Client: What is the target, and where does the binder sit?

Consultant: It is a ParE-like toxin domain protein from a type II toxin-antitoxin system in Bacillales. The site spans helices, strands and loops, mixing charged side chains with hydrophobic patches.

Client: The target sequence is: MDLTFSLTKKMEKLIKKLEKRQRKLVDEYENKKEIILKNPGIGKTLKGDLSEYRVYDWTIQGTGIRLAYVYYMEDNHIVFVYFGTRENFYQELGRYVN

The starting antibody Fv is: VH: EVKLVESGGGLVKPGGSLKLSCTASGINVIDFFMSWVRQIPEKRLEWVASIDIDGSINYPDSVKGRFTISRDNVRNILYLQMSSLRSEDTALYYCARLGDPGYWGQGTLVTVSS VL: DIVMTQAAFSNPVTLGTSASISCRSTKSLEDPAGDTELYWYLQKPGQSPQLLIYQLSKRASGVPDRFSSSGSGTDFTLRISRVEAEDVGVYYCAQMVQFPITFGGGTKLEIK

Consultant: Every structure, and every gain, loss or neutral effect, is a computed estimate rather than a measurement. Numbering runs sequentially along each chain. Binder residues carry VH or VL, and all others belong to the target. Each trial is compared with the reference, the best design so far.

Client: What happens with VH Asp31 to Asn and VH Asp52 to Trp?

Consultant: The pair is expected to reduce affinity. VH Asn31 stays marginal, near Gln22 and Leu25. In CDR-H2, VH Trp52 gives up the aspartate's hydrogen bond to Thr85 and lies against Glu87, Asn88 and Glu92. So large a ring may suit this polar patch poorly, but either mutation could be responsible.

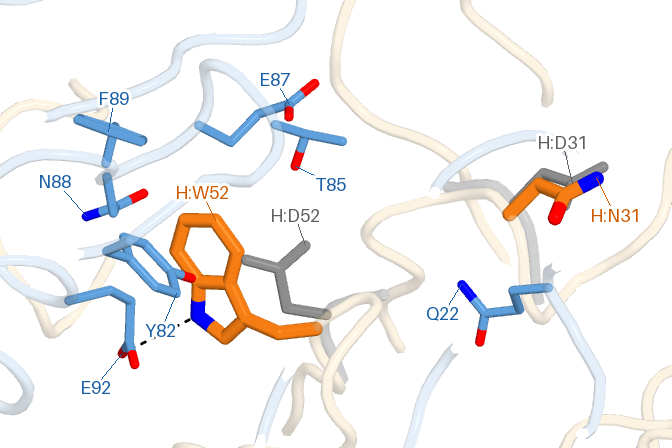
VH Asp52 to Trp and VH Asp31 to Asn near Gln22, Thr85, Glu87 and Glu92, with old side chains gray, new ones orange and target residues blue. Only one of the repeated predictions is pictured each time, with dashes for its possible hydrogen bonds; the description keeps to bonds found in a majority of the models.

Client: And VH Asp54 to Ala with VL Phe99 to Leu?

Consultant: The calculation favors this, and it becomes the reference. VH Ala54 keeps the backbone hydrogen bond to Lys17 but loses the Leu14 contact and the bond to Tyr96. Removing a charge beside a leucine may compensate. In CDR-L3, VL Leu99 still rests on Asn88 and Gln91 and adds a backbone hydrogen bond to Gln91. The credit cannot be divided.

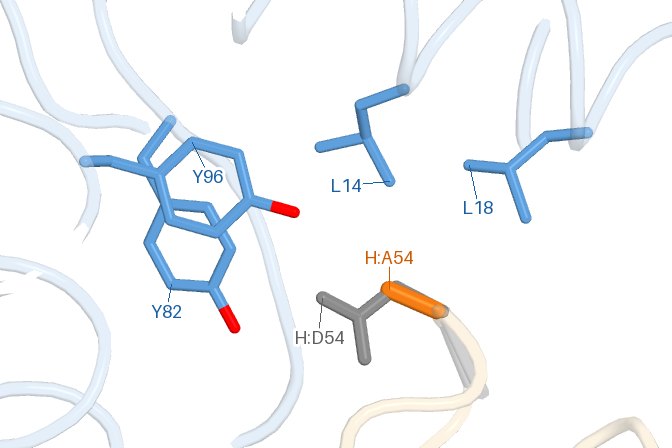
VH Asp54 to Ala beside Leu14, Leu18 and Tyr96.

Client: What about VH Asn58 to Ser and VL Asp35 to Arg?

Consultant: They are expected to reduce affinity greatly. The shorter VH Ser58 loses the hydrogen bonds to Glu92 and Arg95. In CDR-L1, VL Arg35 trades salt bridges with Lys44 and Arg66 for one with Asp57, and presses its positive charge against Arg66. Repulsion and lost polar bonds probably both contribute.

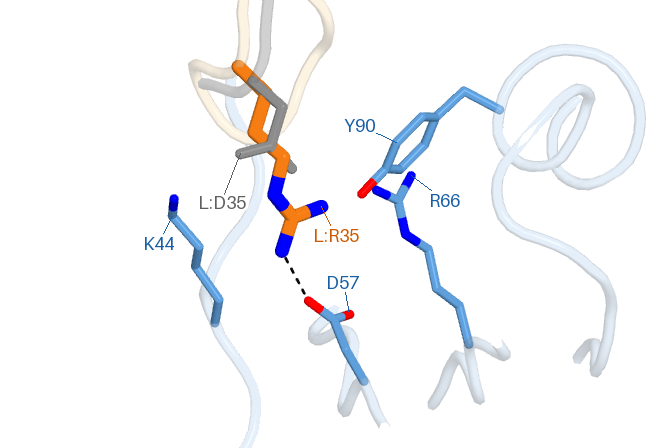
VL Asp35 to Arg among Lys44, Asp57 and Arg66.

Client: How do VL Asp31 to Tyr and VL Leu99 to Gly fare?

Consultant: They are strongly disfavored by the calculation, which finds no reliable binding arrangement, so new contacts are unknown. In the reference, VL Asp31 pairs with Arg66 and touches Tyr90, while VL Leu99 covers Asn88 and Gln91. Removing both the charge and that covering side chain may undermine the VL side of the interface.

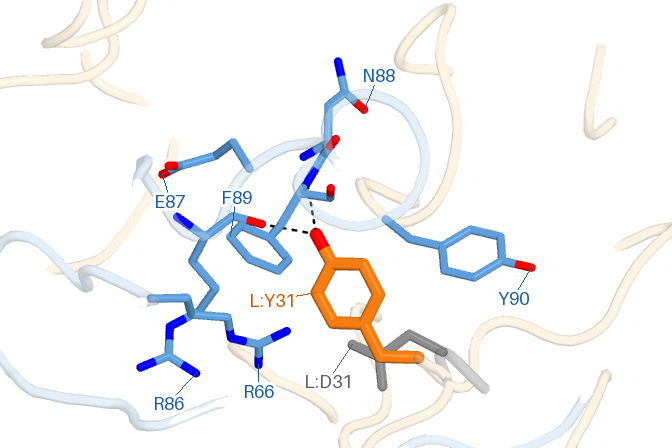
VL Asp31 to Tyr near Arg66, Arg86 and Tyr90.

Client: Suppose VL Leu99 to Gly comes with VH Phe33 to Arg instead?

Consultant: That is expected to reduce affinity, though less severely. VH Arg33 stays against Glu87 and hydrogen-bonds to its backbone, but forms no salt bridge and loses the phenylalanine's contact with Asn88. VL Gly99 retains only the backbone bond to Gln91. Lost packing is a plausible cause. Since glycine allows a defined complex here, VL Tyr31 probably contributes to the previous result.

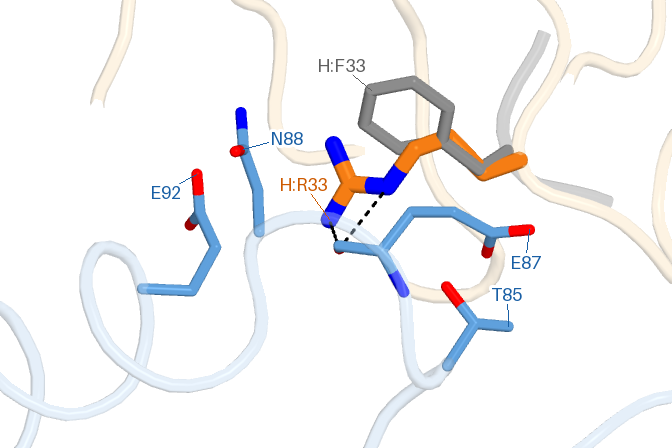
VH Phe33 to Arg beside Glu87 and Asn88.

Client: What do VH Arg97 to Ser and VL Pro32 to Thr do?

Consultant: The calculation heavily disfavors them and leaves the binder's placement uncertain. In the reference, VH Arg97 in CDR-H3 forms a salt bridge with Glu87, which serine cannot do. VL Pro32 nestles against Leu46, Leu50 and Tyr90, with a backbone-to-backbone hydrogen bond to Lys47. A more polar, flexible threonine may suit that hydrophobic patch less well. Either loss could dominate.

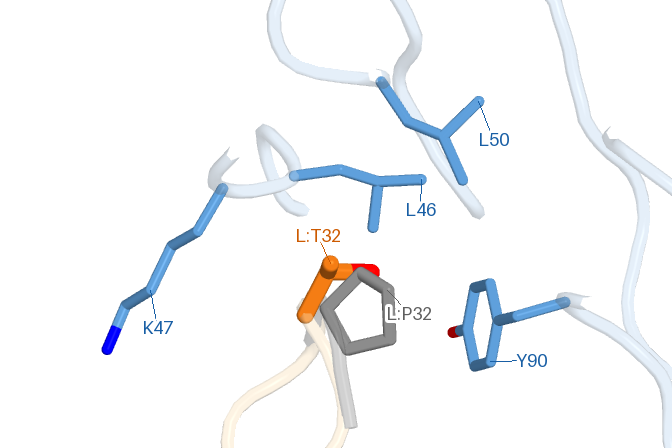
VL Pro32 to Thr, laid onto the reference pose, near Leu46, Lys47, Leu50 and Tyr90.

Client: And VH Phe32 to Tyr alone?

Consultant: It is expected to leave affinity about the same, so the reference stays. This CDR-H1 phenylalanine only grazes Thr63, and tyrosine only grazes Gln61 and Thr63. The added hydroxyl seems to find no steady partner. VH Ile53 gains a backbone hydrogen bond to Gln22, without evident benefit.

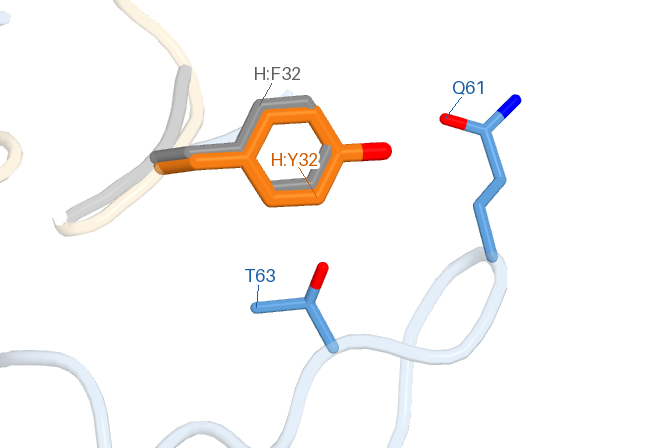
VH Phe32 to Tyr near Gln61 and Thr63.

Client: What about VH Asp52 to Tyr with VH Asp100 to Tyr?

Consultant: This pair is expected to enhance affinity, and both mutations are carried forward. In the reference, VH Asp52 has already lost its Thr85 bond and sits close to the like-charged Glu92. Tyrosine lies against Glu92 instead, plausibly relieving repulsion with less bulk than tryptophan. VH Tyr100 only skims Gly62, Thr63 and Glu87, but neighboring VH Pro101 settles onto Thr63. VL Asp35 gains a salt bridge to Arg86, while VL Glu37 loses its bridge to Arg66. Neither tyrosine can claim the gain alone.

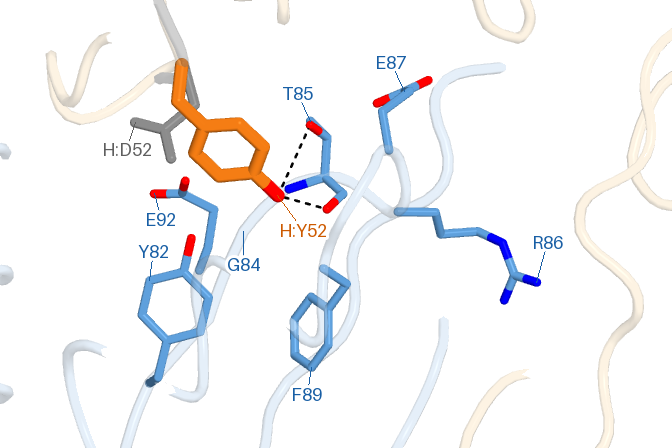
VH Asp52 to Tyr near Thr85, Glu87 and Glu92.

Client: How about VH Gly55 to Thr and VL Ala33 to Thr?

Consultant: A large reduction in affinity is expected. Both positions touch the target only lightly before and after, VH 55 near Lys17 and VL 33 near Lys44, Leu46, Arg66 and Tyr90. Their neighbors change more: VH Ile53 and VH Ala54 lose backbone bonds to Gln22 and Lys17, and VL Pro32 leaves Leu50. Branched side chains may distort these loops.

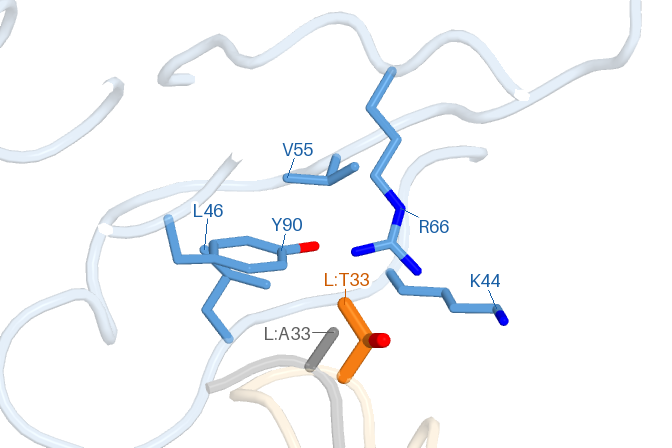
VL Ala33 to Thr near Lys44, Leu46, Arg66 and Tyr90.

Client: And VH Phe33 to Trp with VL Leu99 to Pro?

Consultant: The calculation disfavors them. VH Trp33 still meets Glu87, and VL Pro99 still meets Asn88 and Gln91, so the direct contacts explain little. Elsewhere, VL Asp35 loses salt bridges to Lys44 and Arg86, and VL Glu37 loses one to Arg86. A larger ring or a stiffer loop may shift the fit.

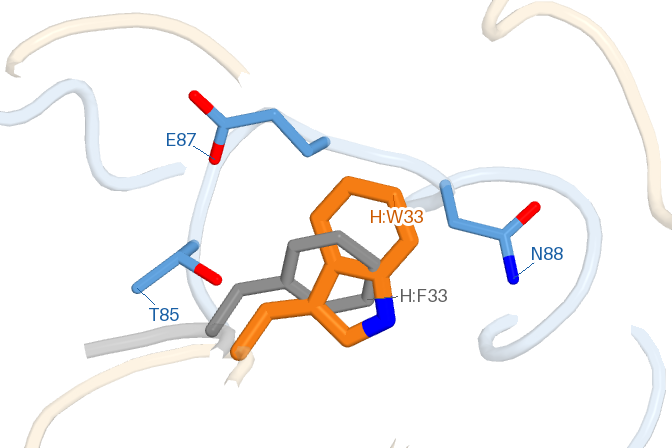
VH Phe33 to Trp beside Glu87 and Asn88.

Client: What comes of VH Asp31 to Tyr and VH Tyr52 to Phe?

Consultant: They are expected to reduce affinity sharply, despite added packing. VH Tyr31 reaches Ile60 and Gln61, where aspartate only brushed Gln22. VH Phe52 touches Asn88 as well as Glu92. However, the salt bridges from VL Asp31 to Arg66 and VL Asp35 to Lys44 disappear. The new surface contact may come at the cost of charge pairing, though neither mutation is isolated.

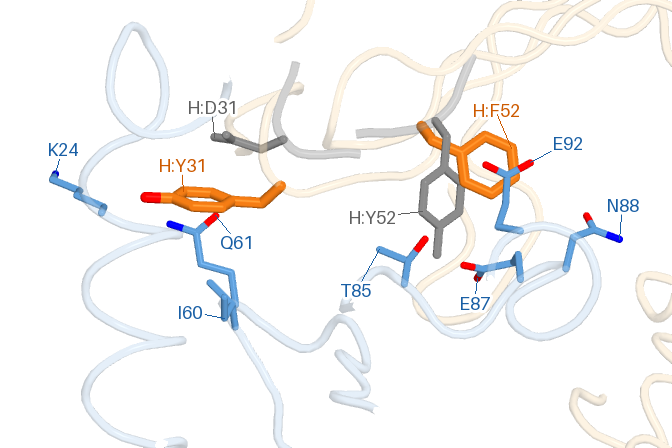
VH Tyr52 to Phe and VH Asp31 to Tyr near Ile60, Gln61, Asn88 and Glu92.

Client: What about VH Gly99 to Val and VH Tyr100 to His?

Consultant: These are strongly disfavored by the calculation, with no trustworthy model of the complex. Both original residues lie at the edge of Glu87 with only light contact, which does not explain so large an effect. CDR-H3 may need glycine's flexibility or tyrosine's shape.

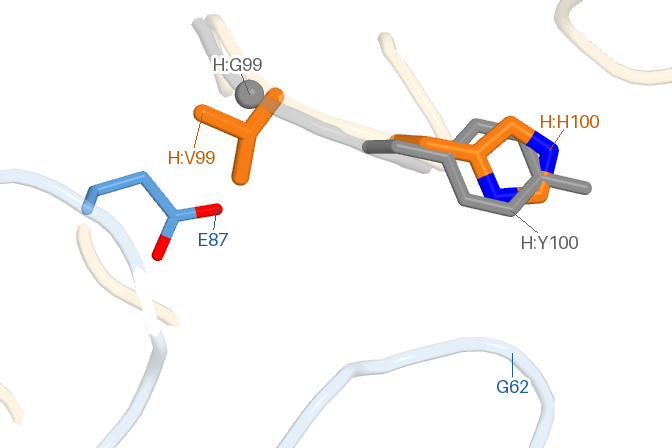
VH Tyr100 to His and VH Gly99 to Val, laid onto the reference pose, near Gly62 and Glu87.

Client: And VH Tyr100 to Arg by itself?

Consultant: It is expected to reduce affinity substantially, and the bound arrangement is again uncertain. Here a single mutation is responsible, although the tyrosine only skims Gly62, Thr63 and Glu87. Perhaps another positive charge near VH Arg97 unsettles the loop. A nearby target glutamate is not enough to make arginine suitable.

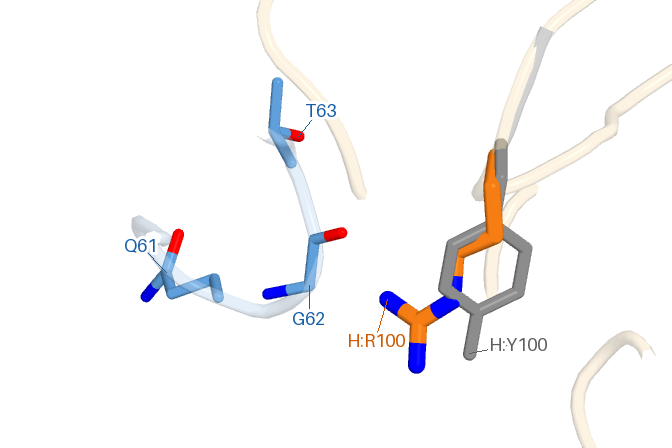
VH Tyr100 to Arg, laid onto the reference pose, near Gln61, Gly62 and Thr63.

Client: What does VH Phe32 to His do?

Consultant: It is favored by the calculation and becomes the reference. Histidine sits against Thr63, which phenylalanine only grazed. VH Tyr100 also gains a backbone hydrogen bond to Glu87, although VH Ile53 leaves Thr85 and VL Glu37 loses its bridge to Arg86. A smaller polar ring may fit beside threonine better than phenylalanine or tyrosine does.

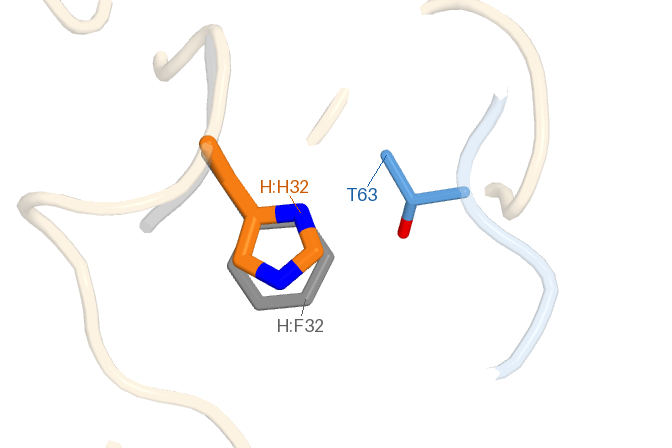
VH Phe32 to His beside Thr63.

Client: And VH Ile53 to Met?

Consultant: The calculation is essentially neutral, so isoleucine stays. Methionine extends the contact from Gly84 to Leu25, Phe83 and Thr85, but the backbone bond to Gln22 goes, while VH Asp31 gains a hydrogen bond to Gln22. These changes may simply cancel.

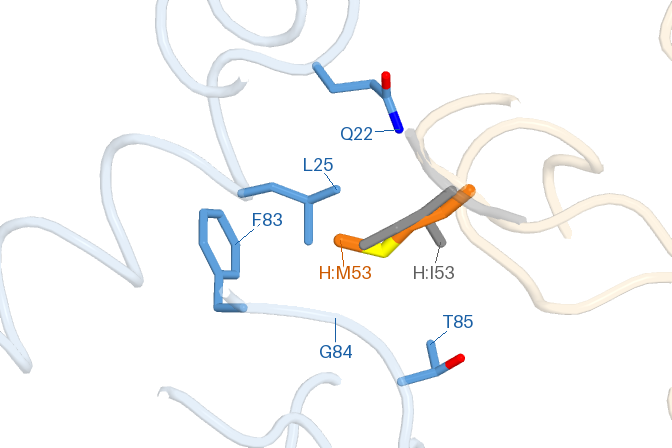
VH Ile53 to Met among Gln22, Leu25, Phe83, Gly84 and Thr85.

Client: Which design is best overall?

Consultant: The one combining VH Phe32 to His, VH Asp52 to Tyr, VH Asp54 to Ala, VH Asp100 to Tyr and VL Phe99 to Leu. It is strongly favored over the start, and its interface is predicted with confidence.

Its sequence is: VH: EVKLVESGGGLVKPGGSLKLSCTASGINVIDHFMSWVRQIPEKRLEWVASIYIAGSINYPDSVKGRFTISRDNVRNILYLQMSSLRSEDTALYYCARLGYPGYWGQGTLVTVSS VL: DIVMTQAAFSNPVTLGTSASISCRSTKSLEDPAGDTELYWYLQKPGQSPQLLIYQLSKRASGVPDRFSSSGSGTDFTLRISRVEAEDVGVYYCAQMVQLPITFGGGTKLEIK

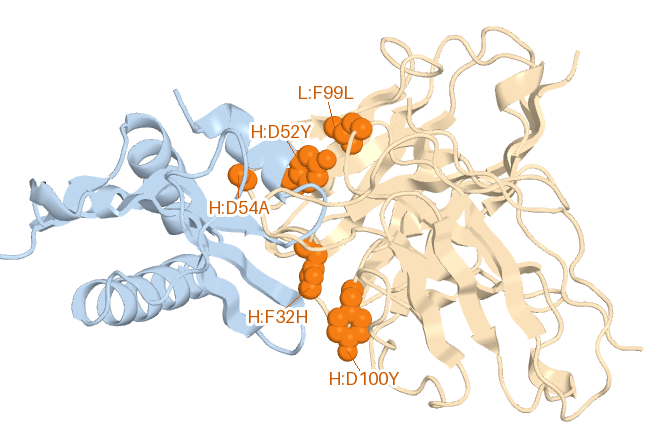
The whole final complex, with the target pale blue, the binder pale orange and side chains that differ from the start as orange spheres.

Client: So what does this target want from a binder?

Consultant: The predictions favor matched charges: VH Arg97 facing Glu87, and acidic VL Asp35 facing Arg66 and Arg86. They favor neutral residues near Glu92 and Arg95, with VH Tyr52 for packing and VH Ser56 and VH Asn58 for hydrogen bonds. Close fit comes from VL Pro32 against Leu50 and Tyr90, VH His32 and VH Pro101 against Thr63, VH Phe33 against Glu87 and VL Leu99 against Gln91. Backbone bonds anchor VH Ile30 and VH Ile53 to Gln22, small VH Ala54 to Lys17 and VH Tyr100 to Glu87.

The clearest thing to avoid is arginine at VH 100. On evidence from paired mutations, the predictions also discourage a positive charge at VL 35, replacing VL Asp31, glycine or proline at VL 99, and branched residues at VH 55, VH 99 or VL 33. Extra packing is not favored when it comes with the loss of salt bridges to the target's basic patch.